# Side-chain swaps in an antibody Fv against a polysaccharide deacetylase family protein

The target was a polysaccharide deacetylase family protein from a Chitinophagaceae bacterium.

Target sequence: MKVLCSANTTEKLIAISFDDGPVQQYTPQVLEVLKEQKVPAAFFCIGKRIVENESLFRQVHEQGHIIGNHSFSHKPLFDLLPAGQMMHDVRMTDAAIKESIGLQPKLFRPPYGITTPAMKKTMIKGGYTAIGWSIRSFDTMAKDEKKLLNKLIRLLRPGAIILLHDTQKITLSILPRFIQAARNEGYEFERLDKLLNVKGYA

Starting Fv, with heavy chain (HC) and light chain (LC) each numbered sequentially: VH: EVKLLESGPGLVAPSESLSITCTISGFSITYLYISWIRQPPGKGLEWLGVIWSDGSTNFNSLFKSRLSITRDNSKSQVFLEMDSLQTDDTAMYYCAKLFAGLIFLYWGQGTSVTVSS VL: EIVMTQSPKFMSTSIGDRVNITCKATQNVGNYVTWYQQKPGQSPQALIFLASDRFTGVPARFTGSGSGTDFTLTINNVKSEDLADYFCLQLYSLPFTFGSGTKLEIK

Predicted complex (target, then binder):
Amino acid sequence: MKVLCSANTTEKLIAISFDDGPVQQYTPQVLEVLKEQKVPAAFFCIGKRIVENESLFRQVHEQGHIIGNHSFSHKPLFDLLPAGQMMHDVRMTDAAIKESIGLQPKLFRPPYGITTPAMKKTMIKGGYTAIGWSIRSFDTMAKDEKKLLNKLIRLLRPGAIILLHDTQKITLSILPRFIQAARNEGYEFERLDKLLNVKGYA
Amino acid sequence: EVKLLESGPGLVAPSESLSITCTISGFSITYLYISWIRQPPGKGLEWLGVIWSDGSTNFNSLFKSRLSITRDNSKSQVFLEMDSLQTDDTAMYYCAKLFAGLIFLYWGQGTSVTVSS
Amino acid sequence: EIVMTQSPKFMSTSIGDRVNITCKATQNVGNYVTWYQQKPGQSPQALIFLASDRFTGVPARFTGSGSGTDFTLTINNVKSEDLADYFCLQLYSLPFTFGSGTKLEIK
């Protein structure tokens, strides 16, 4: 199984992505920033959070962002599940996505960034494209906005896939500045499926 | 915003038939799973049946011989038909949307049906 | 059909108390149990799905637990707005079946 972590391009095109949402506390404001700045993004959503926030989840899709699967439970030790149980969990998220927005997702990002033989078997059986990153922000642990922003800008390169979390206040706080700074460096944002030239939906 | 609204006759004579309409807005009918659920006065909830997105139906066996559930996709409507009503069919009738097989997430406000001569 | 036996049928409690409501299924339903609150004159509203996952906007004082055949809804620190009927529902197999309900009264 091949995990796609970046696009092979020399053009200054990058994809921004958010894991673990949607959440009422921050996701609406993230969407507003993306709308104001005209930035398409990828959202790898946790299935139980889709169930909890179905109306907000539909808004993510309606605003033109691509949806990926990030498991249903995102529980500790997800990566140690037998392939059958893992497949069931992943399919529960597909069902929630399909029922809400009418589309079958093909993009999957593993919880905790870990792949195992069971995960490989599940991805092959489900026909998923496994998505990683080339720029890991560590926004879940960051406390200094300036350091986080400067790190993201310093790491930019053509074809980068940037991992953020719409569950984090610091991510929301730096997002407008990051978008502007990336554009000042000559980068533009492309939706993940287009950047990678893959099908986002079946 | 998803909304469900029931409309029905209010009063029905014994041995007559009941027809209730559920009108759905804010959601694609192509992916609708609509159940009918009733609540007799002072009692609990009874699941009556469901129409699935492909138009197939399942019914609670207690009511199966008397029930029909159909839909009109062009009007975003689902219909409950019940025959041979008796006074113990007096209840509040709800339509509800099952989401992801996990939860009745959206409910109508209900429509009251009284079976009395 | 799977019978959901809910108890107690009635409960009278004081503000600040802890309340437990139980449902027992006649066969294993995994964790496919939901809990609903129905305030007087209103439609049911979702509290818990998959036995223990709180629906958005539900206060943390509501918790669900259990799997298989035995399920509990716990209300910690009961408040006056918790006056309602409470129902479990199994969504494991057709026909879907509700518990008989629990009426919670506040002293």

All structures and binding outcomes described here were predicted computationally, and none was measured.

## Trial 1: HC F27L and LC F49A

HC F27L in CDR-H1 replaced a ring lying against target E99 and S100, and LC F49A in the framework removed one touching target K48, V51 and E52. The predicted result was a large loss of binding, and the starting design remained the current lead. The variant could not be placed reliably on the target. Lost aromatic packing was a likely cause, although neither swap was tested alone.

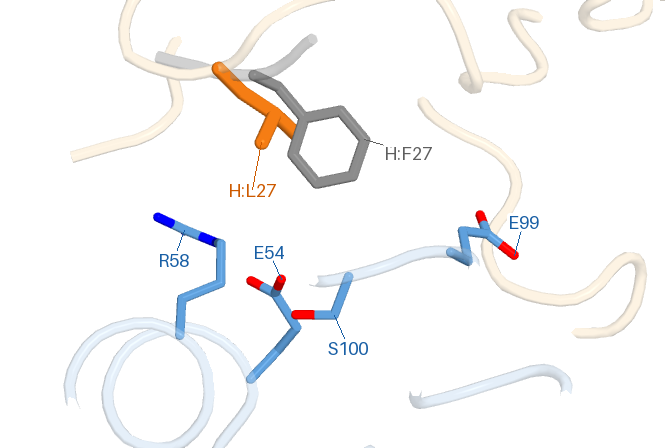
HC F27L near target E54, R58, E99 and S100, overlaid on the earlier pose, with the old side chain gray, the new one orange and target residues blue. Only one of the repeated predictions is pictured each time, with dashes for its possible hydrogen bonds; the text counts only contacts that most of the models share.

## Trial 2: HC Y33H

HC Y33H changed a CDR-H1 tyrosine that rested against E99, in a target helix. Predicted affinity turned out much higher, and the variant became the current lead. The histidine kept the packing and added a hydrogen bond to target E99, while HC K97 lost its salt bridge to that residue. The smaller ring probably put a hydrogen-bond donor in a better position for the carboxylate.

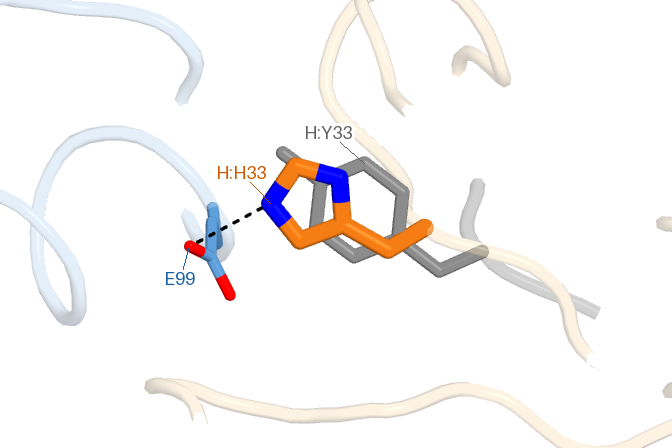
HC Y33H beside target E99.

## Trial 3: LC F49K

LC F49K put lysine in place of the ring spanning target K48, V51 and E52. In the model, this made the Fv bind far worse, and the swap was dropped. No dependable binding arrangement emerged. As with the earlier alanine, loss of the broad nonpolar face probably mattered, and a positive charge near target K48 may have added to the cost.

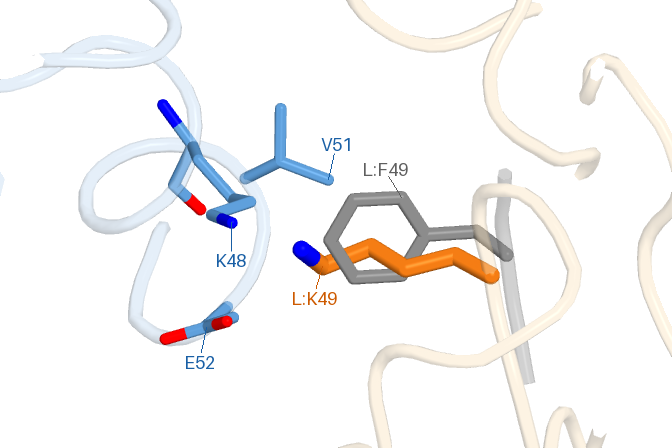
LC F49K overlaid on the earlier pose, with target K48, V51 and E52.

## Trial 4: HC Y31K and HC H33Y

HC Y31K replaced a CDR-H1 ring lying along target E99, S100, I101 and G102, while HC H33Y removed the histidine bonded to target E99. Against the current lead, the pair was predicted to leave a much poorer binder and was discarded. The position of the Fv became uncertain. Undoing the gain of trial 2 could have explained the loss by itself, so the lysine's effect was unresolved.

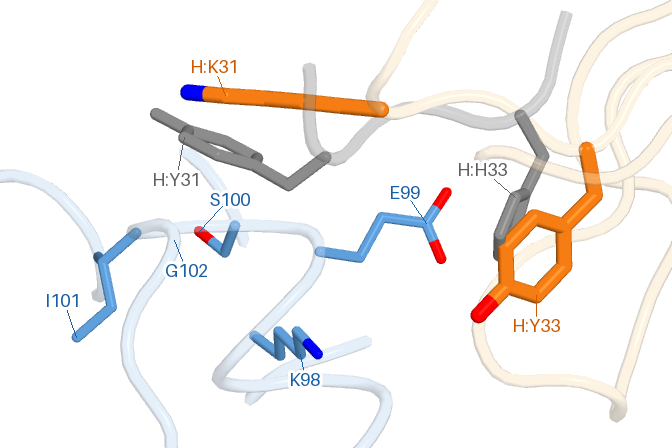
HC Y31K and HC H33Y with target K98 through G102.

## Trial 5: HC L105N and LC F49K

HC L105N changed a CDR-H3 leucine touching target E54, and LC F49K again replaced the ring over target K48, V51 and E52. The computed result was a steep fall in binding, and neither swap was kept. The model gave no trustworthy complex. Because LC F49K had done similar damage alone, the trial said little about the asparagine.

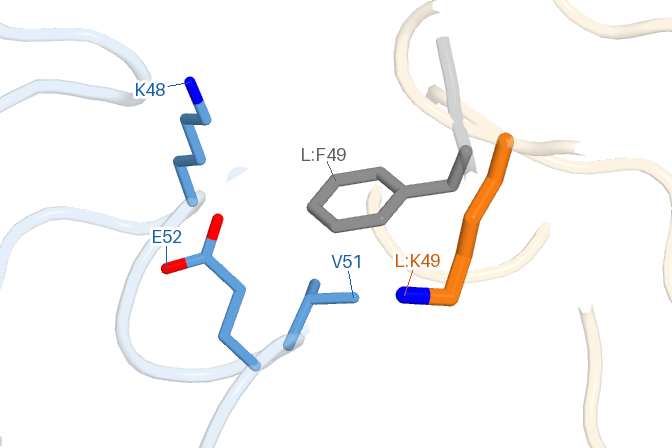
LC F49K beside target K48, V51 and E52.

## Trial 6: HC A100P

HC A100P altered a CDR-H3 alanine that sat against target A96 and hydrogen-bonded through its backbone to target E99. Modelled affinity came out far lower, so the alanine stayed. New contacts could not be assigned with confidence. Proline lacks a backbone NH and restricts loop geometry, either of which could have disrupted this close approach to the helix.

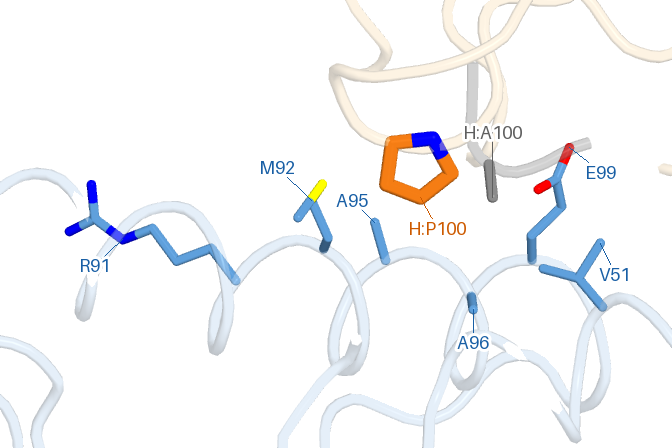
HC A100P among target V51, R91, M92, A95, A96 and E99.

## Trial 7: LC D53E

LC D53E lengthened a CDR-L2 acid that touched target K48 and formed a salt bridge with it. The Fv was predicted to bind about as well as before, and the current lead was retained. Glutamate preserved both interactions but lay close to the like charge of target E52. Either acid apparently served the lysine, with no net benefit from extra reach.

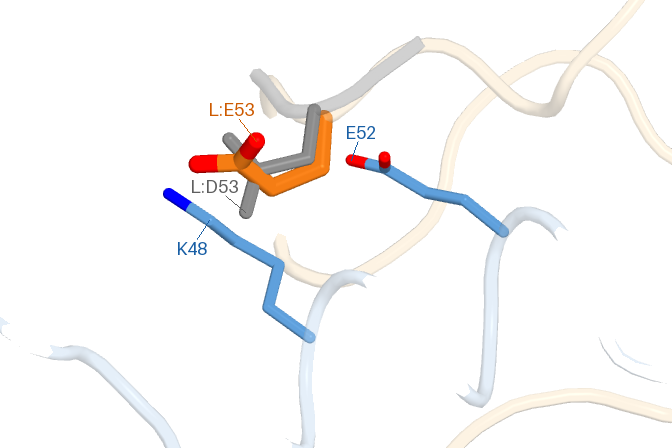
LC D53E with target K48 and E52.

## Trial 8: HC F99Y and LC F55L

HC F99Y added a hydroxyl to the CDR-H3 ring contacting target I50, V51, E54, A96, E99 and S100. LC F55L replaced a CDR-L2 ring resting on target E52. Relative to the current lead, the pair was predicted to give a better binder, and both swaps were carried forward.

The tyrosine hydrogen-bonded to the backbone of target A96 and kept the packing except at I50. The leucine still touched target E52, which gained a backbone-to-backbone hydrogen bond with LC T56 but also lay near the like charge of LC D53. The new hydrogen bonds may have helped, although neither swap could be credited separately.

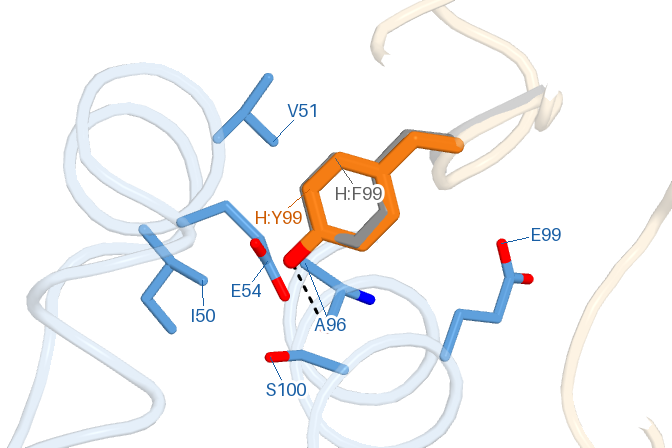
HC F99Y among target I50, V51, E54, A96, E99 and S100.

## Trial 9: HC Y99L

HC Y99L removed the tyrosine that contacted target V51, E54, A96, E99 and S100 and bonded to the A96 backbone. Computed affinity was essentially unchanged, and tyrosine stayed in the current lead. Leucine reached only target V51, E54 and E99, while HC K97 gained a salt bridge with target E54. Neither the ring nor its hydrogen bond appeared essential, though the new bridge may have offset their loss.

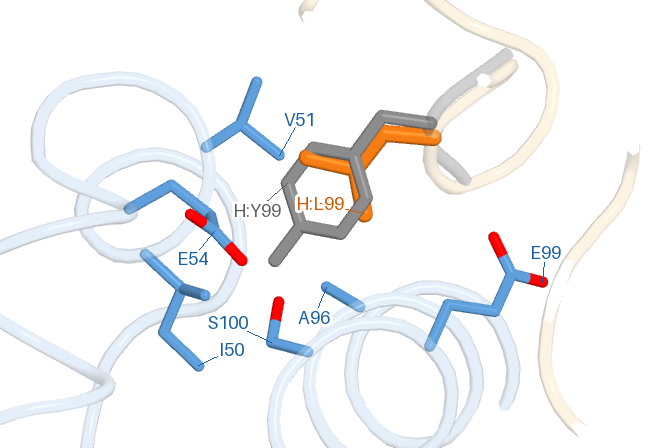
HC Y99L with target I50, V51, E54, A96, E99 and S100.

## Trial 10: HC Y31F

HC Y31F took the hydroxyl off a CDR-H1 ring then touching target E99, I101 and G102. The swap made little difference to predicted binding and was not adopted. Phenylalanine lay against target K98 and G102, suggesting that a ring could settle at this helix end without the hydroxyl.

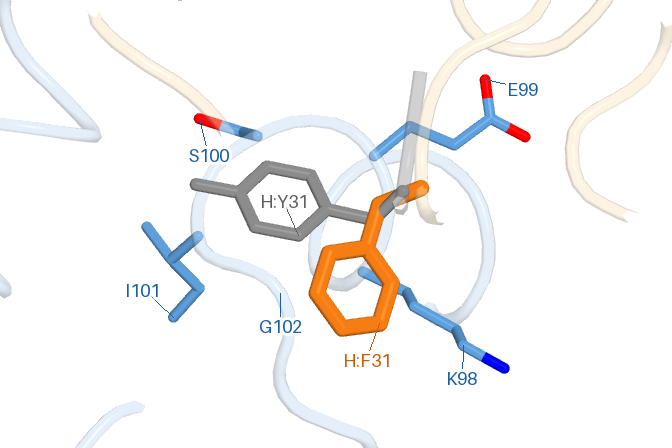
HC Y31F alongside target K98 through G102.

## Trial 11: HC Y99R

HC Y99R introduced arginine where tyrosine lay among target V51, E54, A96, E99 and S100. Compared with the current lead, the variant was predicted to be a far poorer binder and was set aside. No well-defined complex was obtained. Since phenylalanine, tyrosine and leucine had all been accommodated, the site probably needed nonpolar bulk more than a charge to pair with its flanking glutamates.

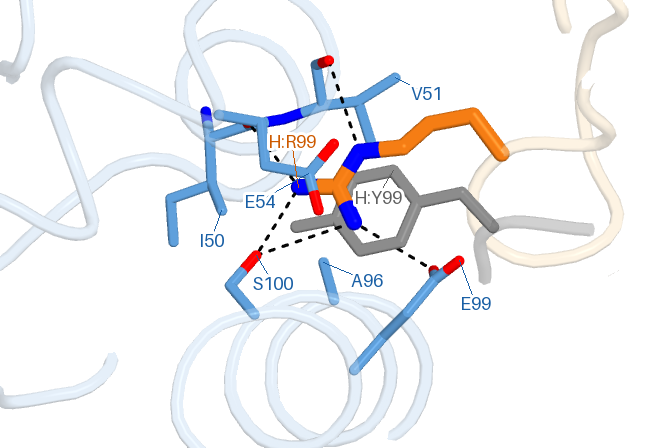
HC Y99R among target I50, V51, E54, A96, E99 and S100.

## Trial 12: HC Y106K

HC Y106K replaced a CDR-H3 tyrosine that both leaned on and hydrogen-bonded to target E54. The modelled result was a large loss of binding, so the tyrosine was kept. The Fv had no reliable placement. Although lysine complements glutamate in charge, its flexible chain probably could not reproduce the ring's packing and fixed donor position.

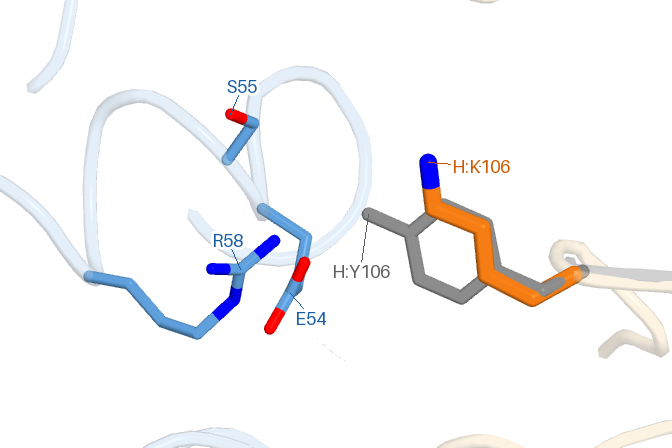
HC Y106K overlaid on the earlier pose, with target E54, S55 and R58.

## Trial 13: HC F27Y and HC L102K

HC F27Y modified a CDR-H1 ring that by then touched target R58, and HC L102K replaced a CDR-H3 leucine contacting target F72 and M92. Predicted affinity turned out much lower, and both swaps were dropped.

The tyrosine touched target R58, E99 and S100 and bonded to the backbones of S100 and I101, whereas the lysine retained only target M92. New contacts formed elsewhere, including a salt bridge from HC K97 to target E54. However, HC H33 lost its packing on target E99, and HC K97 and HC Y99 lost their hydrogen bonds to the target backbone. Placing a charge on a nonpolar patch was a plausible cause, but the tyrosine could also have shifted the interface.

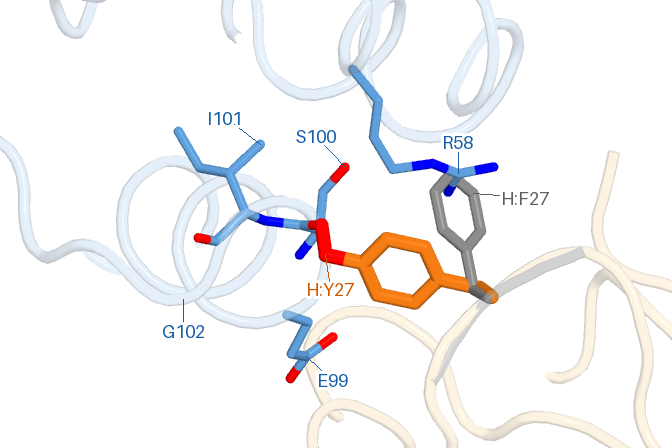
HC F27Y with target R58 and E99 through G102, the old binder overlaid on the new pose.

## Trial 14: HC K97A

HC K97A truncated a CDR-H3 lysine that hydrogen-bonded to the backbone of target E99. In the prediction, this made the Fv bind far worse, and the lysine was retained. Alanine made no consistent target contact. HC F27 moved from target R58 to E99 and I101, while HC Y31 lost those two residues and gained target K98. The lysine may therefore have helped position CDR-H1 as well as supplying a polar contact.

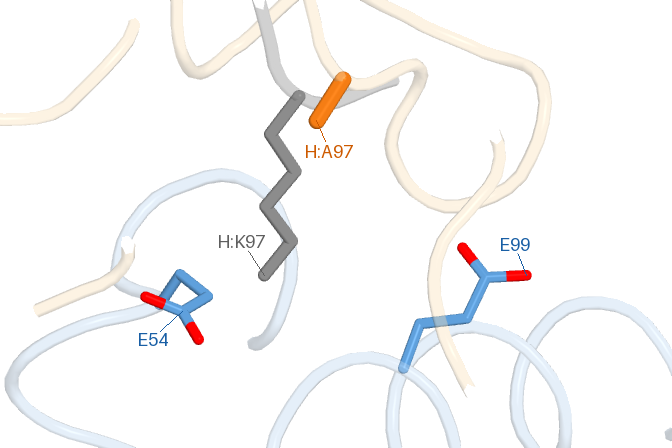
HC K97A with target E54 and E99.

## Trial 15: HC A100G

HC A100G removed the methyl group from the CDR-H3 residue that touched target A96 and bonded through its backbone to target E99. Against the current lead, the swap was predicted to leave a much poorer binder and was not kept. The bound arrangement was uncertain. Lost packing and a looser loop were likely reasons, and together with the proline result they suggested a need for alanine's particular size and backbone behavior.

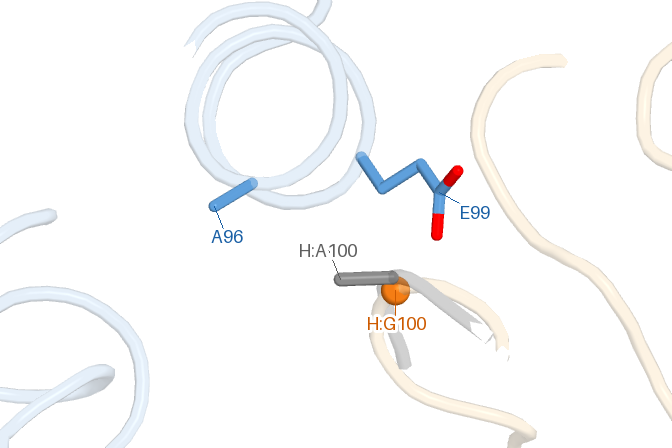
HC A100G overlaid on the earlier pose, with target A96 and E99.

## Trial 16: HC L32S

HC L32S put a small polar residue in place of a CDR-H1 leucine that only grazed target E99. The predicted result was an improvement in binding, and the variant became the current lead. Serine also made only marginal contact with target E99, but neighboring HC Y31 gained packing against target S100. The serine's own contacts did not explain the gain, which may have come from a small adjustment of the loop.

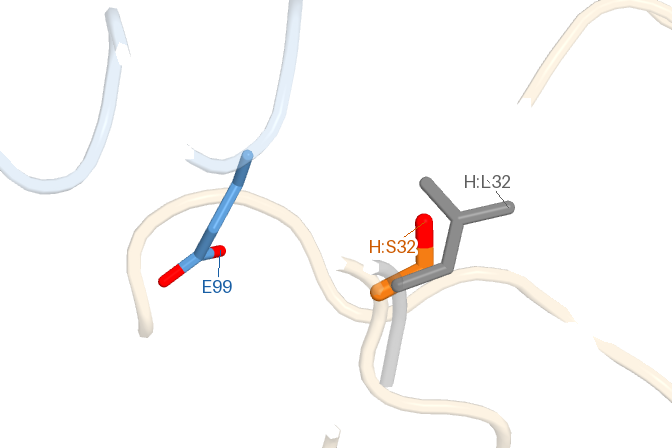
HC L32S near target E99.

## The design carrying HC L32S, HC Y33H, HC F99Y and LC F55L

The best design overall came from trial 16 and carried these four swaps. It was predicted to bind far better than the starting Fv, with a confidently modelled interface.

Final sequence: VH: EVKLLESGPGLVAPSESLSITCTISGFSITYSHISWIRQPPGKGLEWLGVIWSDGSTNFNSLFKSRLSITRDNSKSQVFLEMDSLQTDDTAMYYCAKLYAGLIFLYWGQGTSVTVSS VL: EIVMTQSPKFMSTSIGDRVNITCKATQNVGNYVTWYQQKPGQSPQALIFLASDRLTGVPARFTGSGSGTDFTLTINNVKSEDLADYFCLQLYSLPFTFGSGTKLEIK

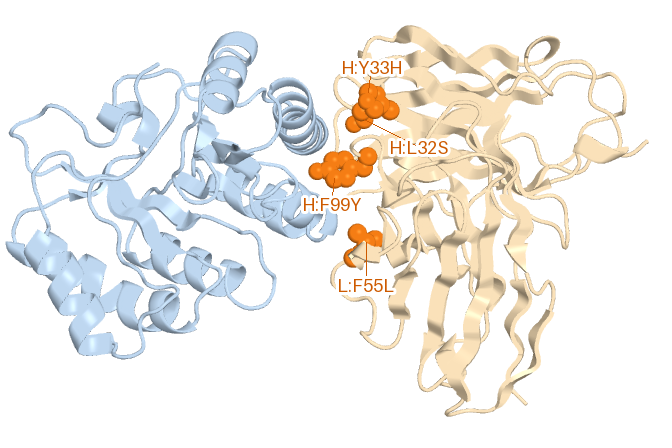
The whole final complex, with the target pale blue, the binder pale orange and the side chains that differ from the start as orange spheres.

## What the predictions favored

Along the target helix bearing A96, E99 and S100, the predictions favored histidine at HC 33 to bond with E99, lysine at HC 97 to reach its backbone, and alanine at HC 100 to fit against A96. HC 99, which also reached target V51 and E54, suited a bulky, uncharged side chain, with tyrosine and leucine about equal. Either tyrosine or phenylalanine served at HC 31, and serine was preferred to leucine at HC 32.

Across target K48 to R58, the favored designs kept aromatic rings at LC 49 and HC 106 and an acid of either length at LC 53. They also retained LC T56 for hydrogen bonds to target E52 and N53, HC L105 against target E54, and HC L102 on the nonpolar patch of target F72 and M92, although these three were never varied alone.

The predictions argued against proline or glycine at HC 100, against truncating HC K97, and against replacing the rings at LC 49, HC 99 or HC 106 with positive charges. Despite the target's many glutamates at this site, close packing and well-placed hydrogen bonds appeared to count for more than added opposite charge.